The site on this target, a HicA family toxin of a type II toxin-antitoxin system from Pleosporales, poses a mixed chemical problem. Its strands present positive charges, hydroxyl groups and hydrophobic side chains close together, with exposed loop backbone on one side and aromatic helix residues on another. A binder, here a nanobody, has to suit them all at once. Every structure and outcome below is computed, so each verdict reflects a model's assessment of the interface and not an experiment.

The target sequence, which may be one domain of the protein: MKVNKRSYGTLRAMFPNTPEERRKEVDWDVFVAALGEAGFAARSGGGSMVSFKERAGTGTIIFHKPHPTPKIDPIMLQSMGKRMNKWFRWHRGVFAVVEKGDLD

The starting nanobody: QVQLQESGGGSVQAGGSLRLSCVASGSTSSIFVTDWYRQAPGKQRELVAGIFNSGRTEYGDFVKGRFTISRDNAKNTVYLQMDSLKPEDTAVYYCAAQLNYSEYEGYDYWGHGTQVTVSS

Backbone model:
């Protein structure tokens, strides 16, 4: 999956390999944007529950927006990674950064 | 726990209208979102419209403005009003529901589908 550099960093932190990645905290909006780049559109019903839907299929997964502060701590981010691995076979190696030639 | 049954499909001329119904039965209070999908022969299923338990609605880019999703809670029924129908709208239409506690990939329940045929 080709994503912009910011989303790449966020998505790889769901499957951390470095101390910096294992400690990464992610704002909810940054996470939503990263999943969108990776083909999962957020669909909010007006609460903390957000359904993320595959654009290229019928796959969906629900994540809860953190409260009171909309920040995903590292443990929660890694738990989200495990669920994406289980259901959508995501792993650290499926992501690549969009290059200049890909912008056409 | 939840069963979905579509109805209201049929044949209509281009420019006509149809109203699809999706009746839910069972533990319906747990439904988070109900969606309509369609699938034409040789194509992948595509999202047409969705309605959340809050009443918020969403539409696929190509059907926005011609179709309206709505819900009657007393009847546990979600409707898809389809106006200004085109031959390109010919497909099987499916109702699908996702529960508010689902941890599974995809929708928890699917209907069997109802055929919509639009002739020119």
């Amino acid at each position: 999956m080709k994503v912009n550099k910011r989303s790449y960093g966020t998505l790889r932190a769901m499957f951390p390999n470095t101390p910096e990645e294992r400690r990464k905290e992610v704002d909810w909006d940054v996470f939503v944007a990263a999943l969108g780049e990776a083909g999962f559109a957020a669909r909010s019903g007006g609460g903390s529950m957000v359904s993320f839907k595959e654009r290229a299929g019928t796959g969906t997964i629900i994540f809860h927006k953190p409260h009171p502060t909309p920040k995903i701590d590292p443990i929660m981010l890694q738990s989200m990674g495990k669920r994406m691995n289980k259901w959508f076979r995501w792993h650290r190696g499926v992501f690549a950064v969009v290059e200049k030639g890909d912008l056409d | 726990q939840v069963q979905l049954q579509e109805s209201g499909g049929g044949s209509v001329q281009a420019g006509g209208s149809l109203r699809l119904s999706c009746v839910a039965s069972g533990s319906t209070s747990s439904i988070f979102v109900t969606d309509w999908y369609r699938q034409a022969p040789g194509k992948q299923r595509e999202l047409v419209a969705g309605i959340f338990n809050s009443g918020r609605t969403e539409y696929g880019d190509f059907v926005k403005g011609r179709f309206t999703i709505s819900r009657d809670n007393a009847k546990n029924t979600v409707y898809l009003q389809m106006d200004s129908l085109k031959p390109e709208d010919t497909a099987v239409y499916y109702c699908a529901a996702q529960l508010n506690y689902s941890e599974y990939e995809g929708y928890d329940y699917w209907g069997h589908g109802t055929q919509v045929t639009v002739s020119s």

Numbering runs sequentially along each chain, with no antibody scheme applied, and all mutations are in the binder. At the start, the binder's Asp35 and Glu58 form salt bridges with target Arg43, its framework rests against target Lys53 and Thr58, and CDR3 runs past target Thr60 to Trp87 and Phe88.

The first variant combines p.Arg56Thr in CDR2 with p.Glu105Ala in CDR3, and it comes out ahead in the prediction. Arg56 donates a hydrogen bond to the backbone of target Ser44, whereas the shorter threonine bonds to that of Gly45. Ala105 keeps the glutamate's contact with target Trp87 and Phe88, plausibly without the cost of holding a charge against aromatic rings. Binder Tyr101 also gains contact with target His64, and the backbone of binder Ser102 bonds to target Arg83. Both mutations are kept, though their shares of the gain are unresolved.

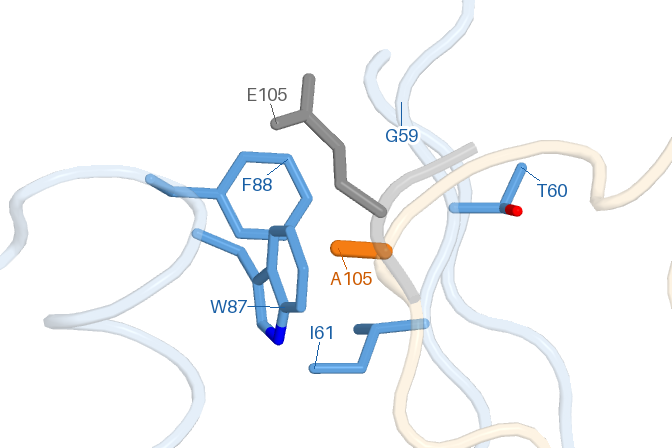
The p.Glu105Ala site near target Thr60, Trp87 and Phe88, with the old side chain gray, the new one orange and target residues blue. Here and below, any dashes link polar atoms that lie close in one sampled model; a bond that most other predictions lack is treated as absent in the text.

With p.Phe32Tyr, p.Gln98Arg and p.Ala105Glu together, predicted binding is greatly reduced. In the best design so far, Phe32 of CDR1 lies against target Met49 and Ile62, while Gln98 of CDR3 hydrogen-bonds to target Ser51 and Thr60. The model cannot place the variant reliably, so its contacts are unknown. A hydroxyl on a hydrophobic patch, an arginine near target Arg43 or the restored glutamate could each contribute.

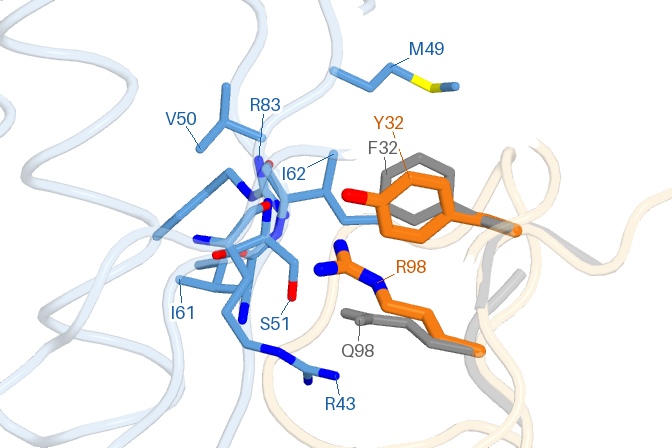
The p.Gln98Arg and p.Phe32Tyr sites, overlaid on the earlier pose, near target Arg43, Met49, Ser51 and Ile62.

On its own, p.Asp35Tyr makes the modelled interaction much weaker. This CDR1 aspartate pairs with target Arg43, and a bulky, neutral ring cannot supply that salt bridge. No dependable binding mode emerges, which suggests that the charge, the compact size or both matter here.

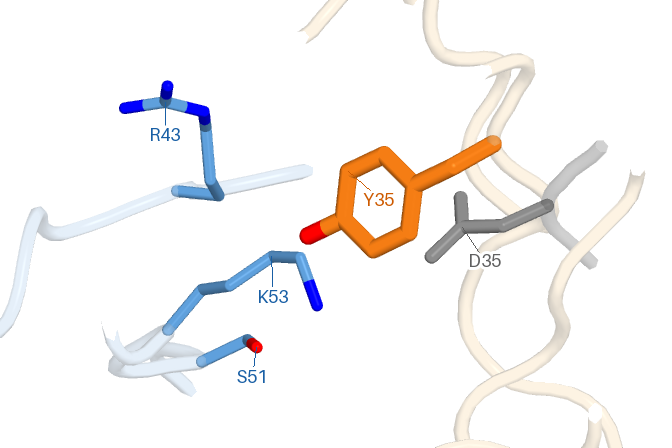
The p.Asp35Tyr site beside target Arg43, Ser51 and Lys53.

The single mutation p.Phe32Leu improves predicted binding. Leucine covers target Met49 and Ile62 just as phenylalanine does, and the backbone of binder Glu103 gains a hydrogen bond to target Arg83. A smaller aliphatic group may fit these two aliphatic partners more comfortably and let CDR3 settle. Leu32 joins the best design so far.

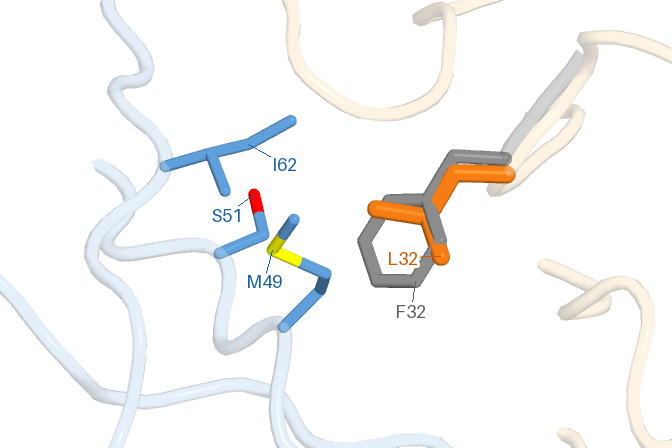
The p.Phe32Leu site with target Met49, Ser51 and Ile62.

Pairing p.Gly50Arg in CDR2 with p.Tyr104Met in CDR3 puts the variant far behind in the prediction. Gly50 only grazes target Arg43, and Tyr104 leans on target Trp87. The mutations bring a positive charge toward another and remove an aromatic contact, but with the complex left uncertain, neither can be singled out.

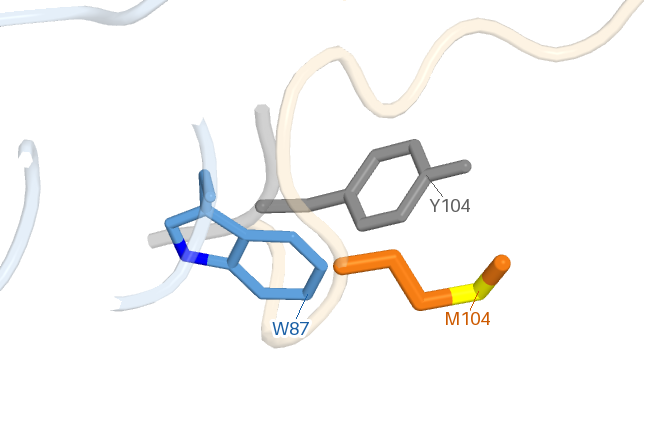
The p.Tyr104Met site, overlaid on the earlier pose, next to target Trp87.

Tested alone, p.Ala105Glu greatly reduces predicted binding. The glutamate still touches target Trp87 and Phe88, so the contact partners do not explain the loss. A likely reason is that a larger, charged side chain is costly to accommodate against these rings. This supports a role for Ala105 in the first variant's gain.

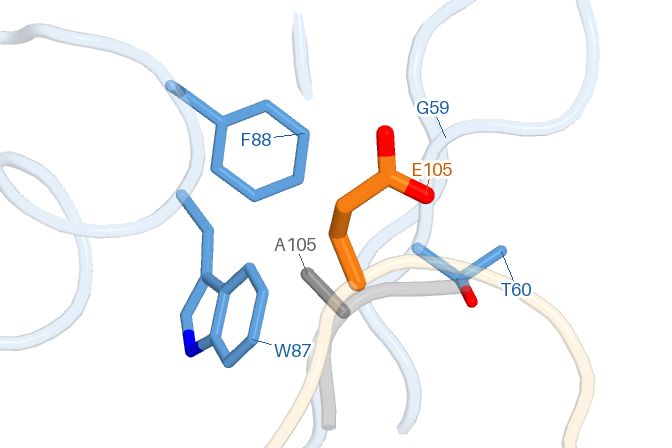
The p.Ala105Glu site among target Gly59, Thr60, Trp87 and Phe88.

With p.Gly50Ala, the modelled interaction gets much weaker. Only a methyl group is added at the edge of target Arg43, yet the model no longer settles on a complex. The glycine's marginal contact does not account for this, and its backbone flexibility or the local packing may be involved.

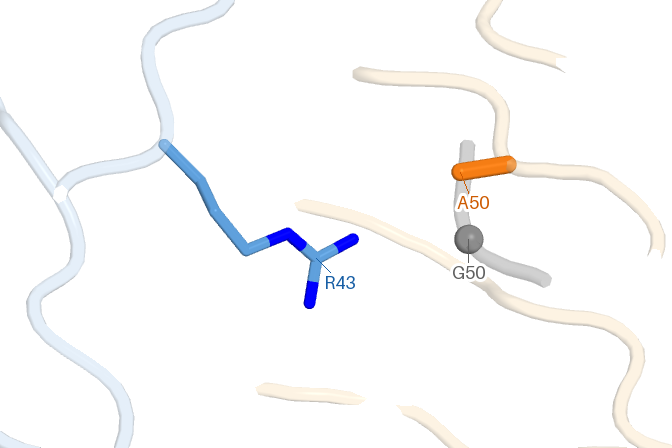
The p.Gly50Ala site beside target Arg43.

The variant carrying p.Glu58Trp and p.Ala105His comes out well behind in the prediction. In CDR2, Trp58 still lies against target Arg43 but gives up the salt bridge. His105 stays on target Trp87 and Phe88, and binder Gly106 gains a backbone hydrogen bond to target Thr60. However, binder Tyr104 leaves target Trp87, and binder Glu103 and Tyr107 lose their hydrogen bonds to target Arg83 and Arg43, respectively. Both the missing charge and a CDR3 displaced by histidine are plausible causes.

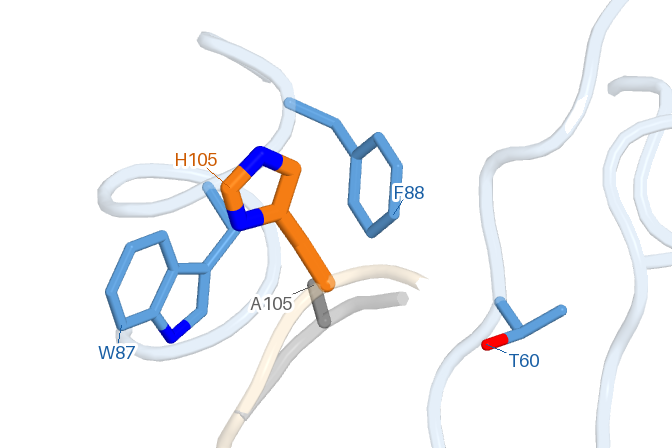
The p.Ala105His site near target Thr60, Trp87 and Phe88.

Three CDR3 mutations, p.Leu99Tyr, p.Ala105Gly and p.Gly106Glu, together make the modelled interaction stronger. Position 99 only brushes target Ile62, before and after. Gly105 gives up the aromatic contacts and forms a backbone-to-backbone hydrogen bond with target Thr60, while Glu106 retains its own such bond and reaches target Trp87. The loop thus appears to pair more fully with the target's strand.

Elsewhere, binder Gln98 trades its bond to target Ser51 for one to the Thr60 backbone, binder Phe52 gains contact with Ser51, and binder Tyr107 loses its bond to target Arg43. All three mutations are carried forward, with none credited individually.

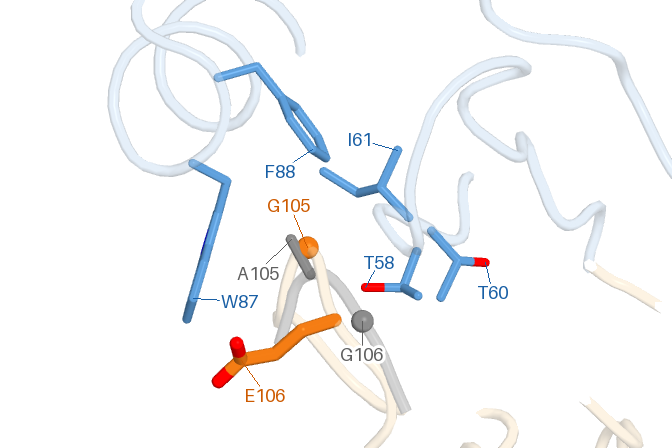
The p.Ala105Gly and p.Gly106Glu sites along target Thr58, Thr60, Ile61, Trp87 and Phe88.

Predicted binding drops sharply with p.Phe52Met and p.Gly105Thr. The Phe52 ring in CDR2 spreads over target Arg43, Ser44, Gly45 and Ser51, a surface that flexible methionine may cover poorly. Threonine adds a branched side chain where Gly105 pairs with the target backbone. The variant has no trustworthy placement, so both explanations remain conjecture.

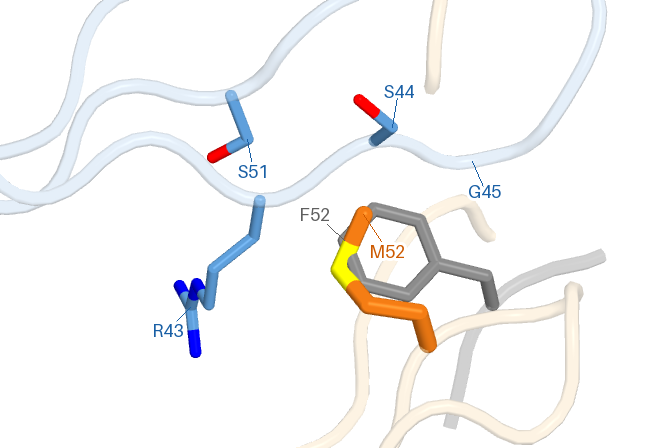
The p.Phe52Met site over target Arg43, Ser44, Gly45 and Ser51.

Combining p.Leu32Trp with p.Tyr101Ile leaves the design far behind in the prediction. Leu32 sits on target Met49 and Ile62, and Tyr101 of CDR3 also rests on Met49 at this stage. No reliable complex is found. Crowding by tryptophan would fit the earlier preference for leucine over phenylalanine, although the isoleucine may share the blame.

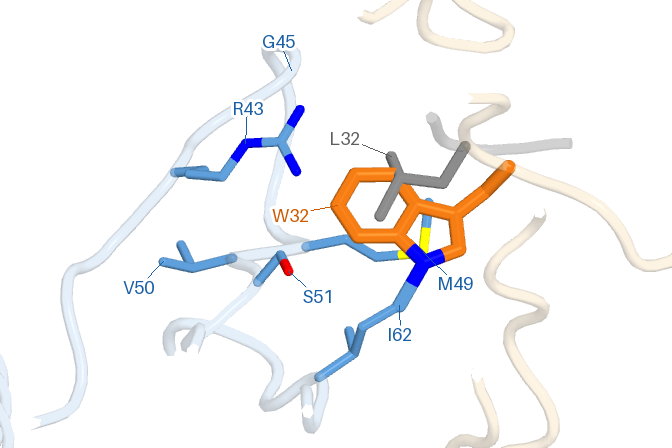
The p.Leu32Trp site surrounded by target Arg43, Met49, Ser51 and Ile62.

Another CDR3 variant, with p.Ser102Gly, p.Tyr104Ile and p.Tyr107Gln, has much lower predicted binding. Ser102 lies at the fringe of target Ile62 and Arg83, Tyr104 meets target Trp87, and Tyr107 covers target Thr58 and Thr60. Removing two rings while loosening the backbone may leave the loop poorly supported, but the model's placement is too uncertain to tell.

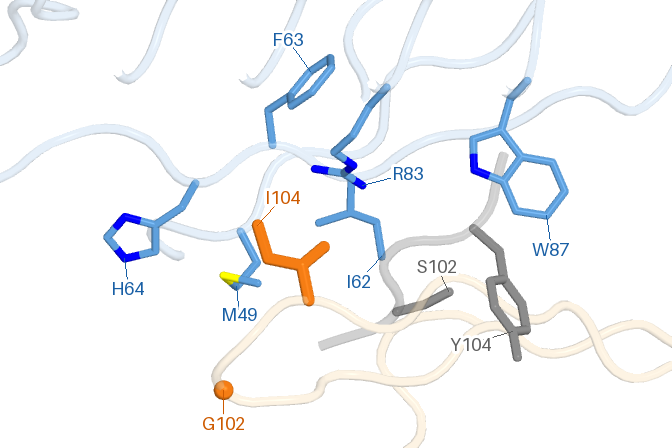
The p.Tyr104Ile and p.Ser102Gly sites, overlaid on the earlier pose, near target Ile62, Arg83 and Trp87.

The modelled interaction is far weaker with p.Asp35Gly and p.Tyr99Arg, and no credible complex results. Tyr99 has little contact with target Ile62 to lose, whereas glycine removes the carboxylate that pairs with target Arg43. That loss is the more obvious suspect, though the added arginine is not tested separately.

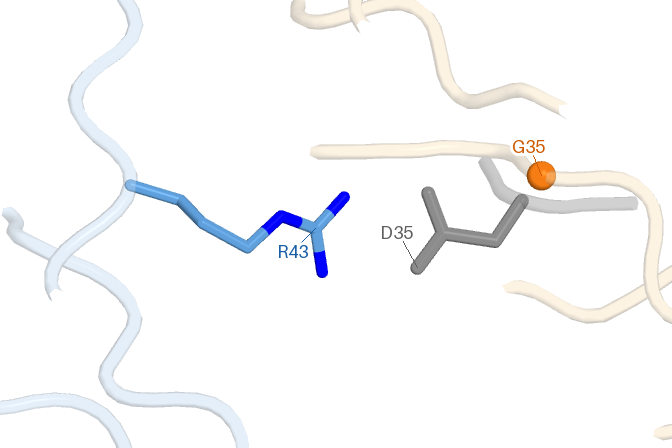
The p.Asp35Gly site, overlaid on the earlier pose, facing target Arg43.

For p.Asp35Gln with p.Tyr107Glu, predicted binding is again greatly reduced. Glutamine is polar but cannot form the salt bridge to target Arg43, and glutamate lacks the ring that covers target Thr58 and Thr60. The binding mode is unresolved. A small, a polar and an aromatic replacement for Asp35 have now each appeared in a much poorer variant, which points toward charge as the requirement.

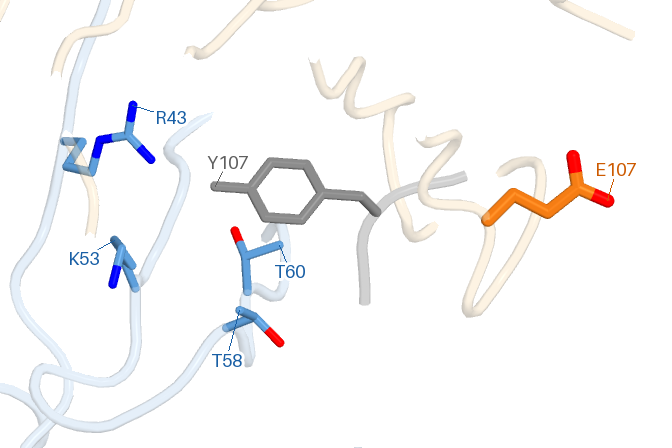
The p.Tyr107Glu site near target Arg43, Lys53, Thr58 and Thr60.

The variant with p.Tyr101Arg and p.Tyr104Arg comes out ahead in the prediction. Arg101 largely withdraws from target Met49, suggesting that the tyrosine's contact there is dispensable. Arg104 stays against target Trp87, where its flat, positive guanidinium group could make a cation–π interaction. Binder Glu103 also gains side contact with target Arg83. Both arginines enter the best design so far, their separate effects unknown.

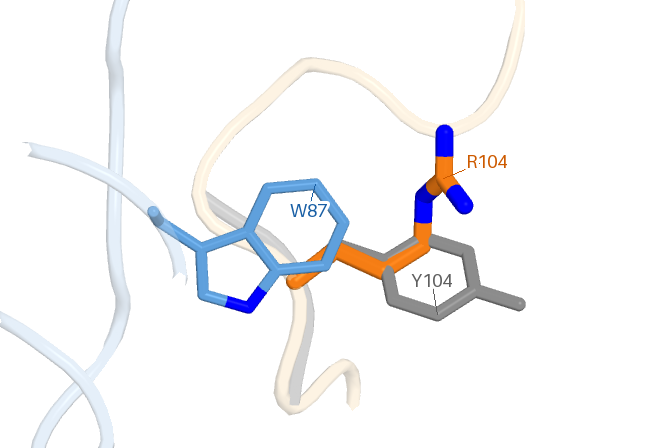
The p.Tyr104Arg site against target Trp87.

With p.Tyr99Ile and p.Arg104Glu, the modelled interaction weakens greatly. Tyr99 is peripheral to target Ile62, while Arg104 lies directly on target Trp87. The model offers no convincing pose, but a carboxylate would be expected to suit an indole face less well than arginine or tyrosine does. Isoleucine could also alter the loop's shape.

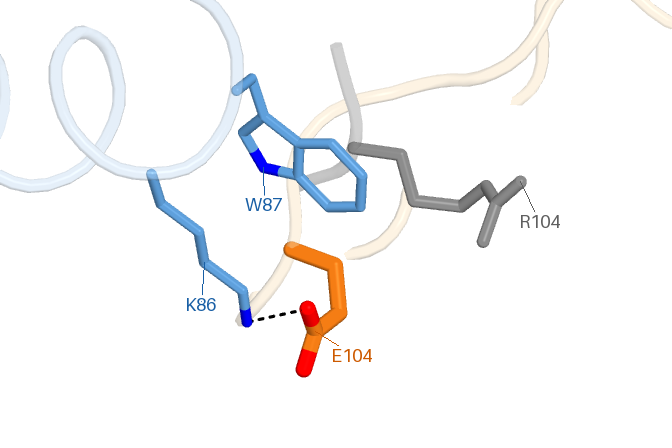
The p.Arg104Glu site near target Lys86 and Trp87.

The combination of p.Val33Ile, p.Gly50Leu and p.Glu58Asp comes out behind in the prediction. The glancing contact of CDR1 position 33 moves from target Arg43 to Lys53, Leu50 presses against both, and Asp58 preserves the salt bridge to Arg43. Binder Asp35 switches its salt bridge from Arg43 to Lys53. Binder Tyr107 gains a hydrogen bond to Lys53, and the backbone of binder Tyr59 gains one to Arg43, but binder Tyr37 loses contact with Lys53 and binder Glu103 no longer rests on target Arg83.

The rearranged charge network seems less favorable than the original. Since leucine is accommodated in this setting, lack of room alone is unlikely to explain the earlier result with alanine at position 50.

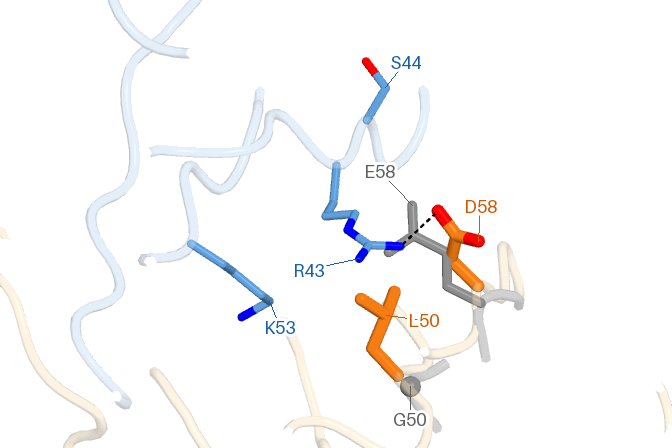
The p.Glu58Asp and p.Gly50Leu sites around target Arg43, Ser44 and Lys53.

The best design overall is the one that introduces the two arginines. Relative to the start it carries p.Phe32Leu, p.Arg56Thr, p.Leu99Tyr, p.Tyr101Arg, p.Tyr104Arg, p.Glu105Gly and p.Gly106Glu. Its predicted binding is greatly improved, and its interface is modelled with confidence.

The final sequence: QVQLQESGGGSVQAGGSLRLSCVASGSTSSILVTDWYRQAPGKQRELVAGIFNSGTTEYGDFVKGRFTISRDNAKNTVYLQMDSLKPEDTAVYYCAAQYNRSERGEYDYWGHGTQVTVSS

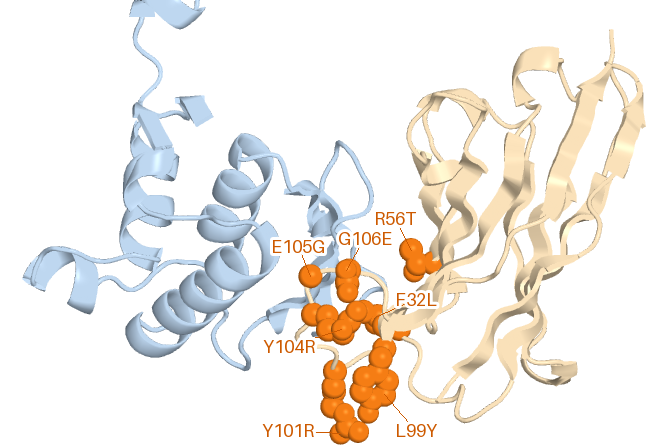
The whole final complex, with the target pale blue, the binder pale orange and side chains that differ from the start as orange spheres.

For this target, the predictions favor acidic side chains at binder positions 35 and 58, both paired with target Arg43, with glycine at 50 and phenylalanine at 52 nearby. They favor leucine at 32 against target Met49 and Ile62, and the best design uses Ser54 and Thr56 to hydrogen-bond to the backbone of target Gly45. In CDR3, Gln98 and the backbone of positions 105 and 106 engage target Thr60, with glycine or alanine preferred at 105. Arginine or tyrosine at 104 suits target Trp87, which Glu106 also touches. Tyr107 and the framework residues Tyr37, Arg45, Leu47 and Trp110 complete the cover over target Lys53, Thr58 and Thr60.

The clearest things to avoid, because single mutations show them, are tyrosine in place of Asp35, alanine at 50 and glutamate at 105. Evidence from combined mutations also argues, less firmly, against any loss of charge at 35 or 58, other residues at 50, larger rings at 32, bulk at 105, an acid at 104, and removal of the rings at 52 and 107.